The target is an ASCH domain-containing protein: MKVLNLIIKQKYFDAILAGRKVQEFREVRPTTIKKLLQLDADGFEVEDEHGNAQPIKYDAIQFYVGYNKDRDSALVEVLGAHCEVFVDADGNPITYEYGKDKGGNPLEWWAEQVVYDLGKVLSHNIRDKSKTI

The starting antibody Fv, with heavy (HC) and light (LC) chains each numbered sequentially: VH: DVQLQESGPSLVKPSQTLSLTCSVTGDSTIRARWSWIRKFPGNRLEYMGYVTYNGRLLYNPSLKSRISITRDTSKNQYYLDLNSVTTEDTATYYCANRAARYWGQGTLVTVSA VL: DIVLTQSPATLSVTPGNSVSLSCRASQSVEDRLHWYQQKSHESPRLLIKYADTLESGIPSRFRGRGRGTRFRLSINSVETEDFGMYFCQQSYKSPYTFGGGTKLEIK

Structure prediction before any mutation:
């Protein structure tokens, strides 16, 4: 089973456990791309037949609320994932600059996110809040 | 769908630069790799290189610094320049897109004095 | 560079019979192996992507299989429009490379 580990705020964690939040969104940036998107041998994004970037196929997400040793956590099924491009009012990709080509010209990336469709909560570990401040 | 069409000279003299244009119609602004591939006499295919939607480049090392692939997104065109050609560069040149799912018709370029 | 060796170089077949074409890689390319058909005076056409996935619009008589270093393209009940060149291509490691091709011709 392939699991993605994510840090999430308590508010959204609680919504996932309650079934109110059924999708998770993660921005794709050059620094996170390796964790989120399938890459080829050149380190560039694999595209589907429509030219869309392909998310790494995770079976589940392990959510953690913060970094504390006894933090709340939950393992949540992933039913599917897709990559979306943010667009402006005219339908054109919103872009940002990161890195340069060989001629010193900025590389212009599309602003994108991965959307994970969440399934059932497979397991969880909720700390006993009656013993904590 | 995407359609690709190569254009440029069919005859180039040795030591000159071979310059080709790939004109793209249809869904050309989609995230894709814009590739050049050539077929030598005798049916040998060579992947020359590509440029990504955002300008990242990869060239076949066998072409060293002779190759340049560029694009003009406002015209939906991308370009091949191959410097210092010899008769060994005589081939049919193809532009291709999306991991070579879409190919142009190809253009034969002969390098001859 | 990863060398792709296709065999046989030429395969003669009577229409209606089935054939299998071989592509062998000099090192593992996992499933990053694709098959193309090229008929005379035409551009190559993608048939099979990622070793075994049939491209949209390609007849189901074409089937790919393999992983690692050994791959095959099968054509069940060859039709007259199937004659031409067949190439394998790897996209596992740069530079991407093609096999030398198999010519499928009428017997």
């Amino acid at each position: 089973m392939k699991v993605l580990n994510l840090i999430i705020k308590q508010k959204y964690f609680d919504a996932i456990l309650a079934g109110r939040k059924v999708q998770e969104f993660r921005e794709v940036r050059p620094t996170t791309i390796k964790k989120l998107l399938q890459l080829d041998a050149d380190g560039f994004e694999v595209e589907d037949e429509h030219g869309n970037a392909q998310p790494i196929k995770y079976d589940a997400i392990q959510f953690y609320v913060g970094y504390n040793k006894d933090r709340d956590s939950a393992l949540v099924e992933v039913l599917g994932a897709h990559c979306e491009v943010f667009v402006d009012a005219d339908g054109n990709p919103i872009t940002y600059e990161y890195g340069k080509d060989k001629g010193g010209n900025p590389l212009e990336w599309w602003a994108e996110q991965v959307v994970y469709d969440l399934g059932k909560v497979l397991s969880h570990n909720i700390r006993d809040k009656s013993k904590t401040i | 769908d995407v359609q690709l069409q190569e254009s440029g000279p069919s005859l180039v003299k040795p030591s000159q630069t071979l310059s080709l244009t790939c004109s793209v119609t249809g869904d050309s602004t989609i995230r894709a790799r814009w590739s050049w591939i050539r077929k030598f006499p005798g049916n040998r295919l060579e992947y020359m290189g590509y440029v990504t939607y955002n300008g990242r480049l990869l060239y076949n090392p066998s072409l060293k610094s002779r190759i340049s692939i560029t694009r003009d997104t406002s015209k939906n065109q991308y370009y091949l320049d191959l410097n210092s050609v010899t008769t060994e560069d005589t081939a049919t040149y193809y532009c291709a897109n999306r991991a070579a799912r879409y190919w142009g018709q190809g253009t034969l370029v002969t390098v001859s004095a | 560079d990863i060398v792709l060796t296709q065999s046989p170089a030429t395969l003669s077949v009577t229409p209606g019979n089935s054939v299998s074409l071989s592509c062998r890689a000099s090192q593992s390319v996992e499933d990053r192996l694709h098959w193309y058909q090229q008929k005379s005076h035409e551009s190559p056409r993608l048939l099979i992507k990622y070793a075994d996935t049939l491209e949209s619009g390609i007849p189901s008589r074409f089937r790919g299989r393999g992983r690692g270093t050994r791959f095959r393209l099968s054509i069940n009940s060859v039709e007259t429009e199937d004659f031409g060149m067949y190439f394998c291509q790897q996209s596992y490691k740069s530079p991407y490379t093609f096999g030398g091709g198999t010519k499928l011709e009428i017997k």

Every structure and outcome here is a computational prediction, not a measurement.

## Mutant 1: HC 31, 33 and 50

What happens when HC Arg31Gln, Arg33Ser and Tyr50Leu are made together?

Result: The mutant ranks lower than the parent (the best design so far), which is kept. In the parent, HC Arg31 forms salt bridges with target Glu45 and Glu112, HC Arg33 pairs with target Asp40 and Glu47, and HC Tyr50 hydrogen-bonds to target Asp42. The mutant cannot be placed reliably, but taking partners away from this acidic surface is a likely cost.

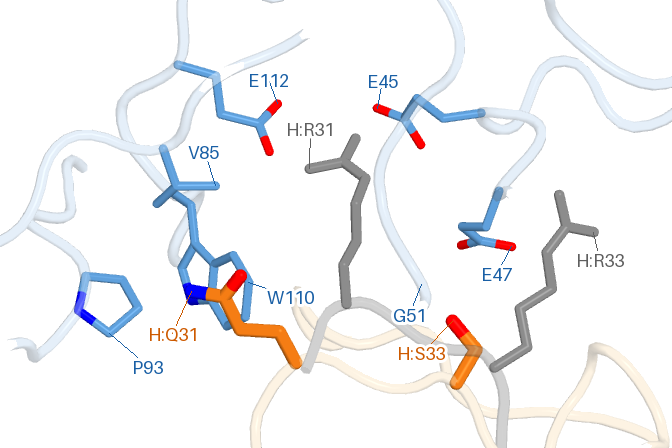
HC Arg31Gln and Arg33Ser overlaid on the parent's pose, with old side chains gray, new ones orange and target residues, including Glu45, Glu47 and Glu112, blue. In every panel, a dashed line is a polar contact in that particular model; the text counts only contacts that most of the models share.

## Mutant 2: HC 30

Does moving a side-chain branch with HC Ile30Leu matter?

Result: It is a predicted loss. This CDR-H1 isoleucine only grazes target His50 and Trp110, and the leucine's position is uncertain, so the contacts leave the drop unexplained.

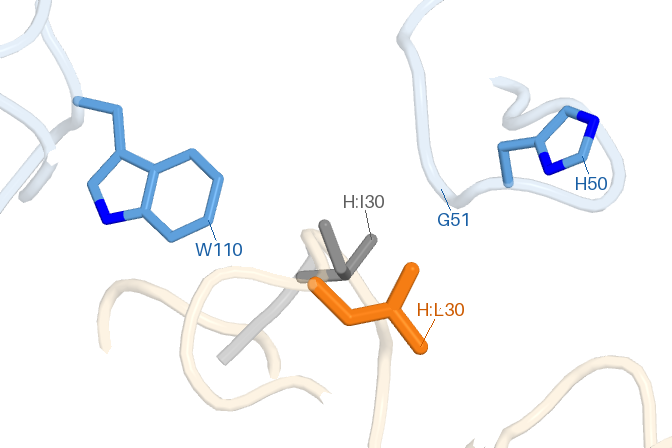
HC Ile30Leu beside target His50, Gly51 and Trp110.

## Mutant 3: HC 30, 50 and 58

What if HC Ile30Leu comes with Tyr50Met and Leu58Tyr?

Result: This is expected to be a weaker binder. In the parent, HC Tyr50 and Leu58 both meet target Asp42, and the tyrosine also rests against target Phe44. Methionine lacks its hydroxyl and ring, though without a dependable structure the blame cannot be divided.

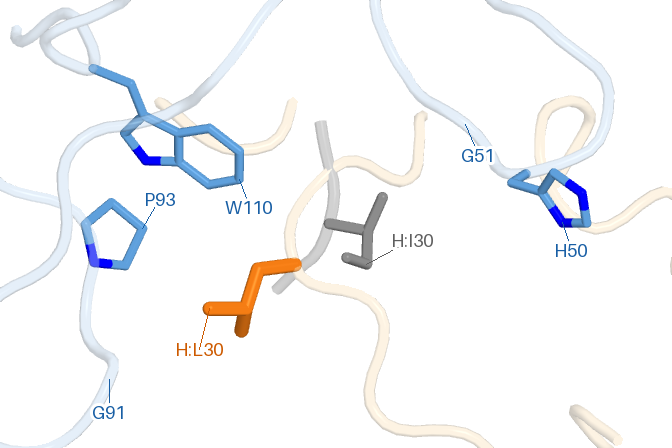
HC Ile30Leu with target His50, Gly51, Pro93 and Trp110.

## Mutant 4: HC 31 and 53

How do HC Arg31His and Tyr53Phe fare?

Result: The pair ranks far lower. Histidine is shorter than arginine and mostly neutral, so it probably gives up the salt bridges to target Glu45 and Glu112. Phenylalanine keeps the ring that lies against target Trp109 and Trp110 in the parent but drops the hydroxyl. The new contacts are uncertain.

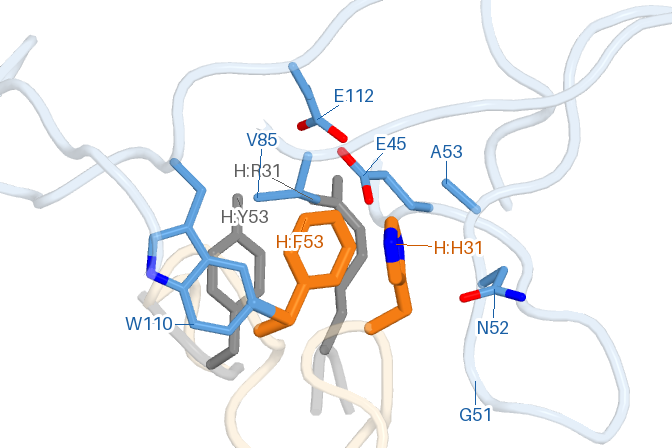
HC Arg31His and Tyr53Phe near target Glu45, Trp110 and Glu112.

## Mutant 5: HC 53, HC 101 and LC 94

What comes of combining HC Tyr53Phe, HC Arg101Trp and LC Ser94Ala?

Result: The predicted loss is large. HC Arg101 in CDR-H3 makes a salt bridge with target Glu49 that tryptophan cannot, while LC Ser94 only brushes target Asp42. No trustworthy binding geometry emerges. HC Tyr53Phe is suspect because it also appears in mutant 4, but neither mutant isolates it.

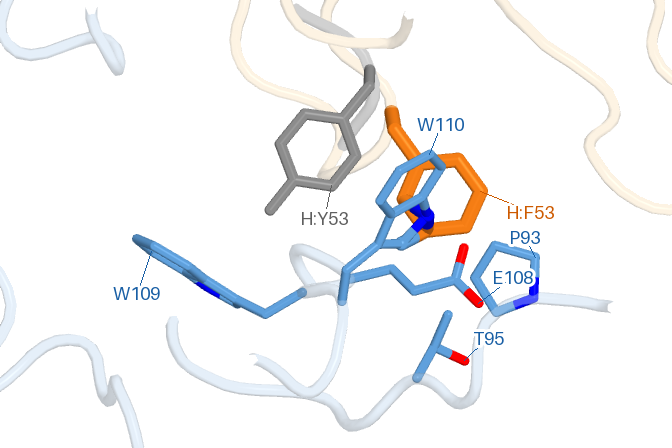
HC Tyr53Phe beside target Glu108, Trp109 and Trp110.

## Mutant 6: HC 33 and 56

What is the effect of HC Arg33Met with Arg56Asn?

Result: The design is expected to be a much weaker binder. Besides its salt bridges, HC Arg33 hydrogen-bonds to the target backbone at Phe44 and Glu45. HC Arg56 pairs with target Glu45 and lies against target Phe44, Leu107 and Trp109. The mutant's pose is unresolved, but these neutral replacements probably cannot match that mix of charge and reach.

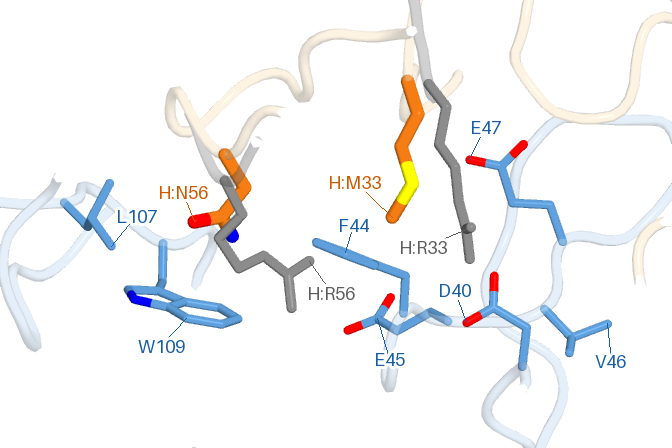
HC Arg33Met and Arg56Asn among target Asp40, Phe44, Glu45, Glu47 and Trp109.

## Mutant 7: HC 100

How does CDR-H3 respond to HC Ala100Pro?

Result: The mutant ranks lower. The alanine has no lasting contact with the target, and the proline version cannot be positioned with confidence. Proline restricts the backbone, so an altered loop shape is one possible cause.

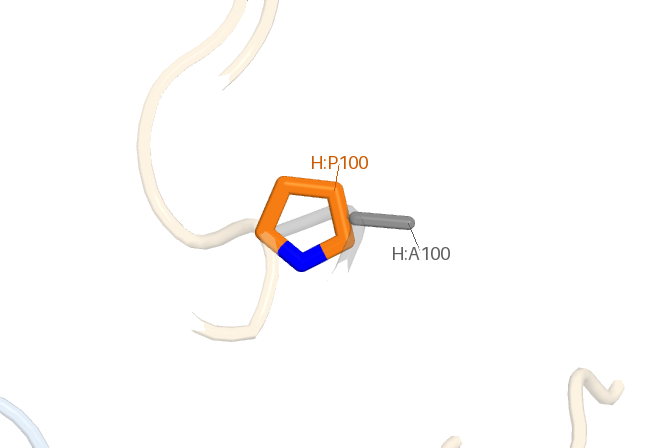
HC Ala100Pro, with no target residue close enough to show.

## Mutant 8: HC 54, 58 and 99

What do HC Asn54Arg, Leu58Arg and Ala99Ser do together?

Result: They bring a predicted loss. In the parent, HC Asn54 sits against target Glu108 and HC Leu58 against target Asp42, while HC Ala99 has no steady partner. Arginines might seem natural beside those acids, yet no clear pose forms. Their bulk may outweigh the charge match.

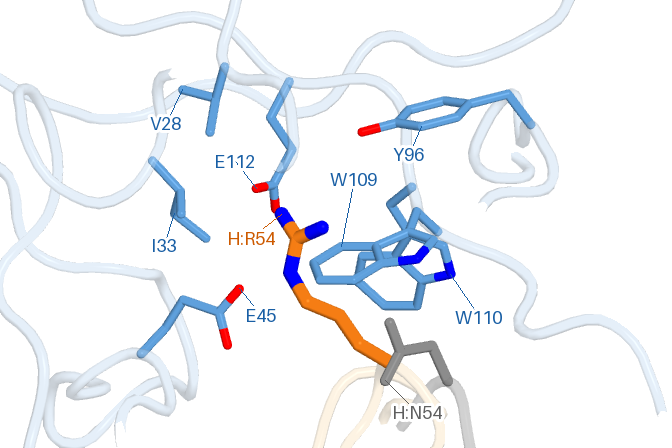
HC Asn54Arg overlaid on the parent's pose, with target Glu45, Trp109, Trp110 and Glu112.

## Mutant 9: HC 30 and 54

What about HC Ile30Leu paired with Asn54Arg?

Result: This combination ranks far lower. The drop exceeds that of HC Ile30Leu alone, which points toward the arginine. Its contacts are uncertain, but it may not fit where the compact asparagine meets target Glu108.

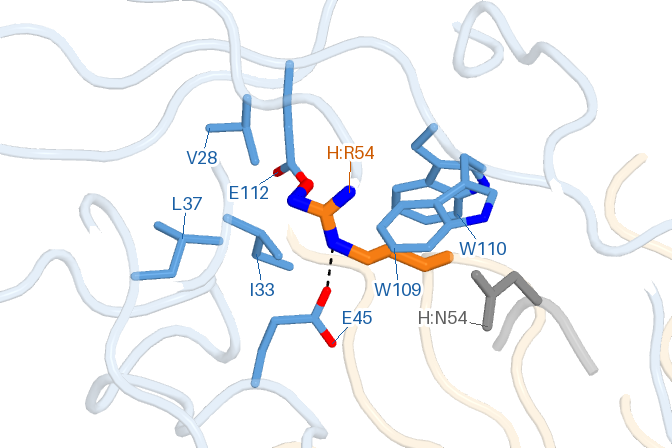
HC Asn54Arg with target Glu45, Trp109, Trp110 and Glu112.

## Mutant 10: HC 54 and 58

How do HC Asn54Arg and Leu58Arg behave as a pair?

Result: A large loss is predicted. Again, long side chains replace the neighbors of target Glu108 and Asp42, and the complex is poorly defined. Mutant 8 falls less, suggesting that HC Ala99Ser softens the damage, although no contact shows how.

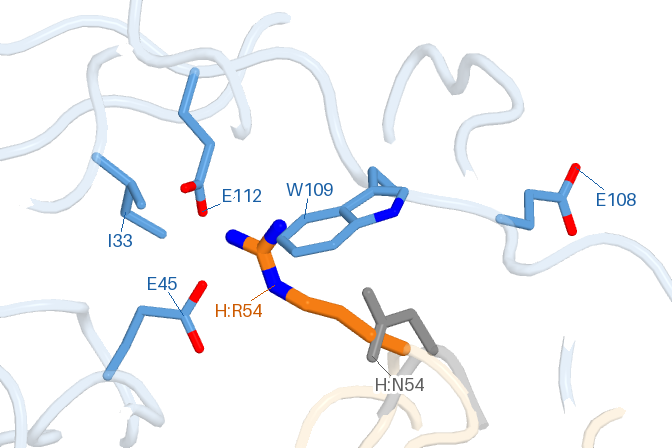
HC Asn54Arg superimposed on the parent's pose, near target Glu45, Glu108 and Trp109.

## Mutant 11: HC 32

What does HC Ala32Arg do between the arginines of CDR-H1?

Result: The ranking is essentially unchanged, and the parent stays. Alanine hardly reaches target Glu47, whereas arginine rests against target Glu47, Ala53 and Trp110, hydrogen-bonds to the Gly51 backbone and pairs with Glu112. HC Ile30 also gains contact with target Trp110. However, HC Arg31 loses its hold on target Trp110 and Glu112, so the new arginine seems largely to take over its neighbor's job.

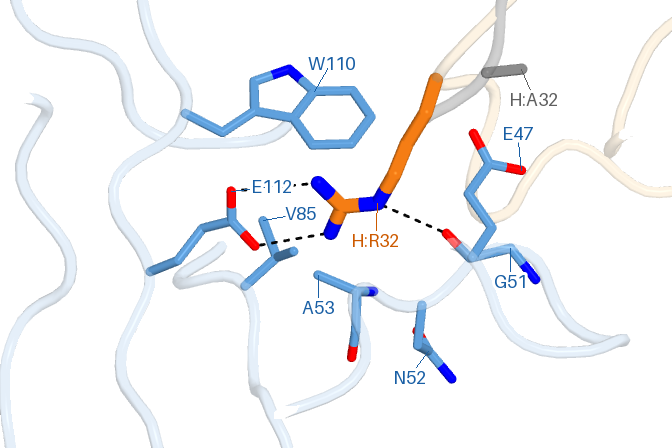
HC Ala32Arg among target Glu47, Gly51, Ala53, Trp110 and Glu112.

## Mutant 12: HC 31

What follows from the aromatic replacement HC Arg31Phe?

Result: The mutant is expected to be a much weaker binder. HC Arg31 combines packing against target Gly51 and Trp110 with salt bridges to target Glu45 and Glu112. Phenylalanine, whose placement is unclear, could offer only packing. This single replacement suggests that the position needs a long, positive side chain.

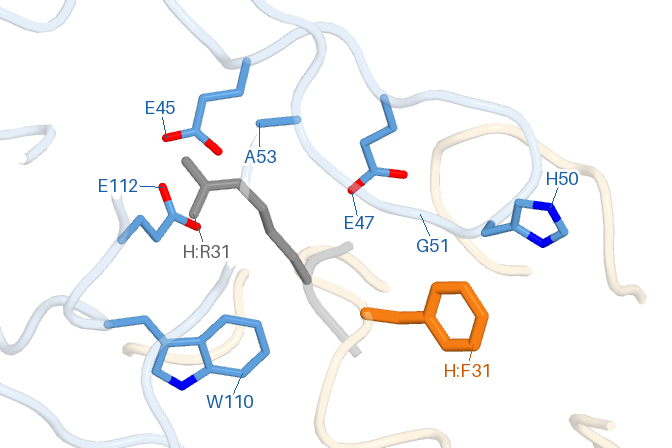
HC Arg31Phe near target Glu45, Gly51, Trp110 and Glu112.

## Mutant 13: HC 57

What happens when HC Leu57Ala shortens a CDR-H2 side chain?

Result: It is a predicted gain, and this mutant becomes the parent. Leucine only skims target Phe44, and alanine has no stable contact. Elsewhere, HC Tyr53 gains a hydrogen bond to the backbone of target Trp110. Target Glu49 loses its salt bridge with LC Lys49, but also its closeness to the like-charged LC Glu55. The smaller residue may let the antibody settle differently.

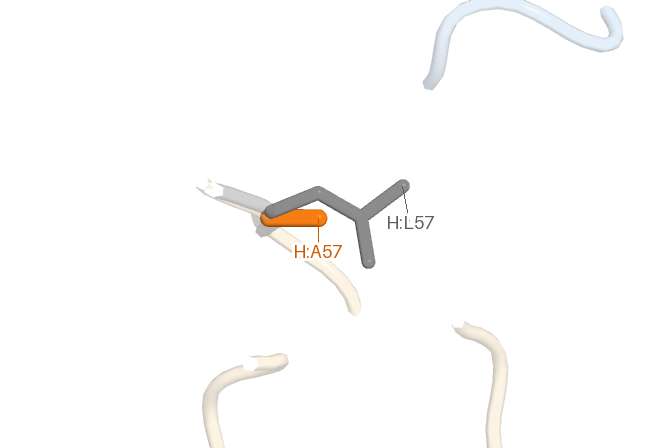
HC Leu57Ala, with no target residue near enough to draw.

## Mutant 14: HC 53

How does the new parent take HC Tyr53His?

Result: The mutant ranks far lower. Tyrosine lies against target Trp109 and Trp110 and hydrogen-bonds to the latter's backbone. No reliable pose is available for histidine, but its smaller, more polar ring probably cannot do both jobs.

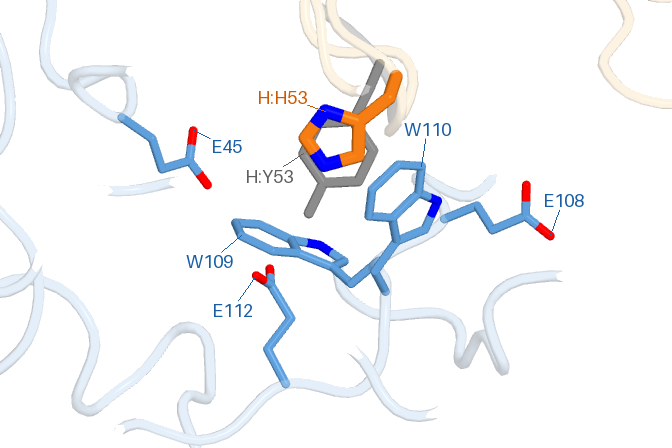
HC Tyr53His beside target Glu108, Trp109 and Trp110.

## Mutant 15: HC 53 and 58

And if HC Tyr53His is joined by Leu58Lys?

Result: The pair is a predicted loss. Histidine still touches target Trp110 but loses Trp109 and the backbone hydrogen bond. The salt bridge from HC Arg33 to target Glu47 and the contact from HC Asn54 to target Glu108 also disappear. Lysine, like leucine, sits against target Asp42, and the milder drop than in mutant 14 hints that its charge helps.

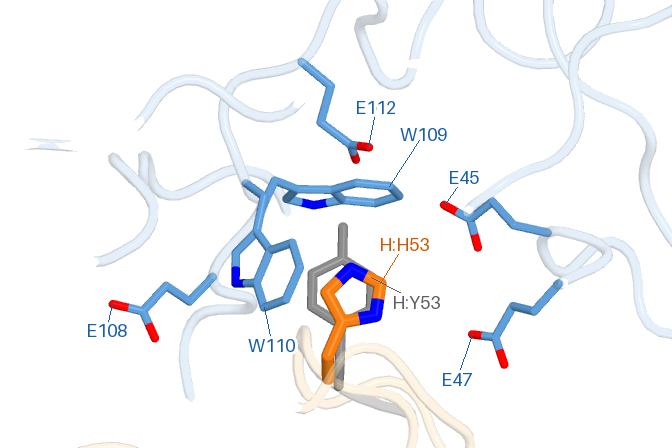
HC Tyr53His with target Glu47, Glu108, Trp109 and Trp110.

## Mutant 16: HC 30, 52 and 58

Where do HC Ile30Leu, Thr52Val and Leu58Lys lead?

Result: This is expected to be a stronger binder, and all three replacements carry forward. HC Leu30 now packs against target Trp110, where isoleucine only grazed target His50 and Gly51. HC Val52 keeps threonine's contact with target Phe44 while offering that ring a fully nonpolar surface, and HC Lys58 puts a positive charge by target Asp42. No one replacement can claim the gain, especially as HC Ile30Leu alone lowers the starting design's rank.

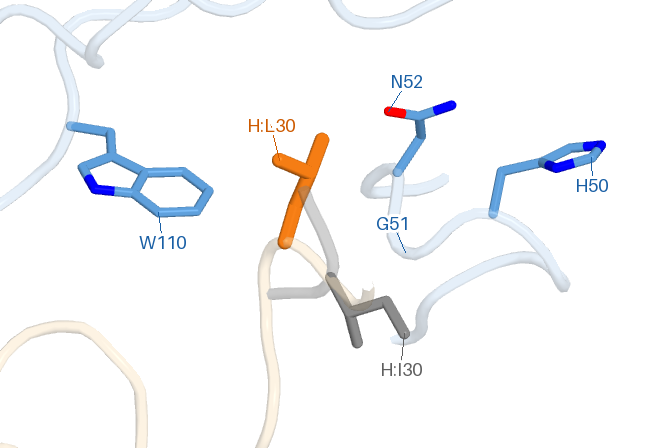
HC Ile30Leu near target His50, Gly51, Asn52 and Trp110.

## Mutant 17: HC 34 and 99

What do HC Trp34Arg and Ala99Ile change?

Result: The mutant ranks higher and becomes the parent. Neither position touches the target consistently, before or after, so direct contacts do not explain the gain. An effect on loop shape or overall charge is possible.

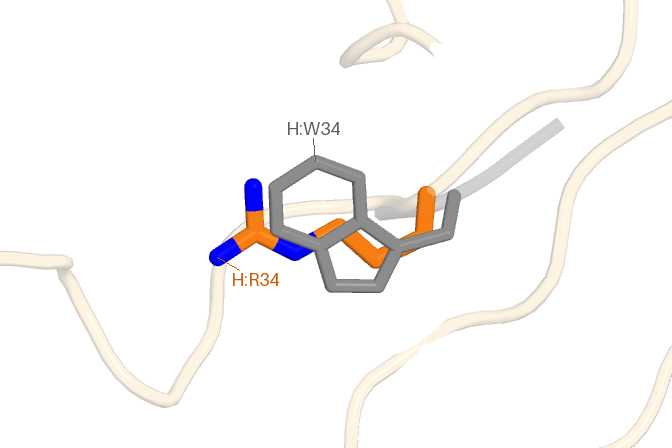
HC Trp34Arg, with no target residue within drawing range.

## What the predictions favor

Mutant 17 is the best design overall, ranking far higher than the start, with a confidently modelled interface. It carries HC Ile30Leu, Trp34Arg, Thr52Val, Leu57Ala, Leu58Lys and Ala99Ile.

Its sequence: VH: DVQLQESGPSLVKPSQTLSLTCSVTGDSTLRARRSWIRKFPGNRLEYMGYVVYNGRAKYNPSLKSRISITRDTSKNQYYLDLNSVTTEDTATYYCANRIARYWGQGTLVTVSA VL: DIVLTQSPATLSVTPGNSVSLSCRASQSVEDRLHWYQQKSHESPRLLIKYADTLESGIPSRFRGRGRGTRFRLSINSVETEDFGMYFCQQSYKSPYTFGGGTKLEIK

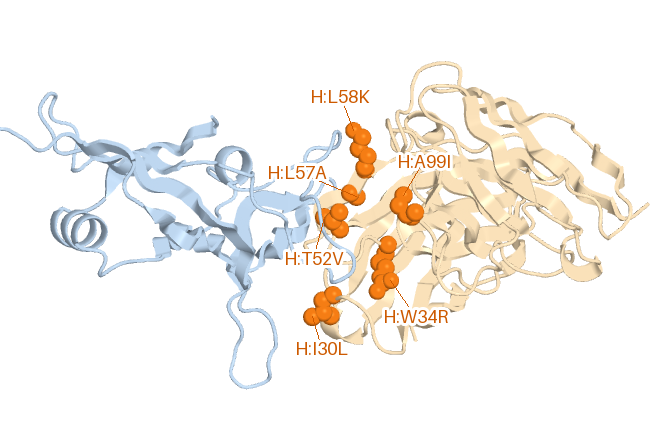
The final complex, with the target pale blue, the binder pale orange and side chains that differ from the start as orange spheres.

The predictions favor a binder that meets this target's acidic and aromatic side chains mainly through CDR-H1 and CDR-H2. Arginine is preferred at HC 31 and, judging from combined replacements, at HC 33 and 56. In the final model, HC Arg31 pairs with target Glu112, HC Arg33 with target Asp40 and Glu47, and HC Arg56 with target Glu45. Tyrosine supplies both packing and hydrogen bonding at HC 50, facing target Phe44 and Asp42, and at HC 53, facing target Trp109 and Trp110. A compact asparagine suits HC 54, beside target Glu108.

Around that core, the predictions favor a small residue at HC 57, the trio of HC Leu30, Val52 and Lys58, and the pair of HC Arg34 and Ile99. They disfavor removing the central arginines, shrinking HC Tyr53 to histidine and putting proline at HC 100. Extra positive charge is not enough by itself: every mutant with arginine at HC 54 ranks lower, and arginine at HC 32 brings no net predicted gain.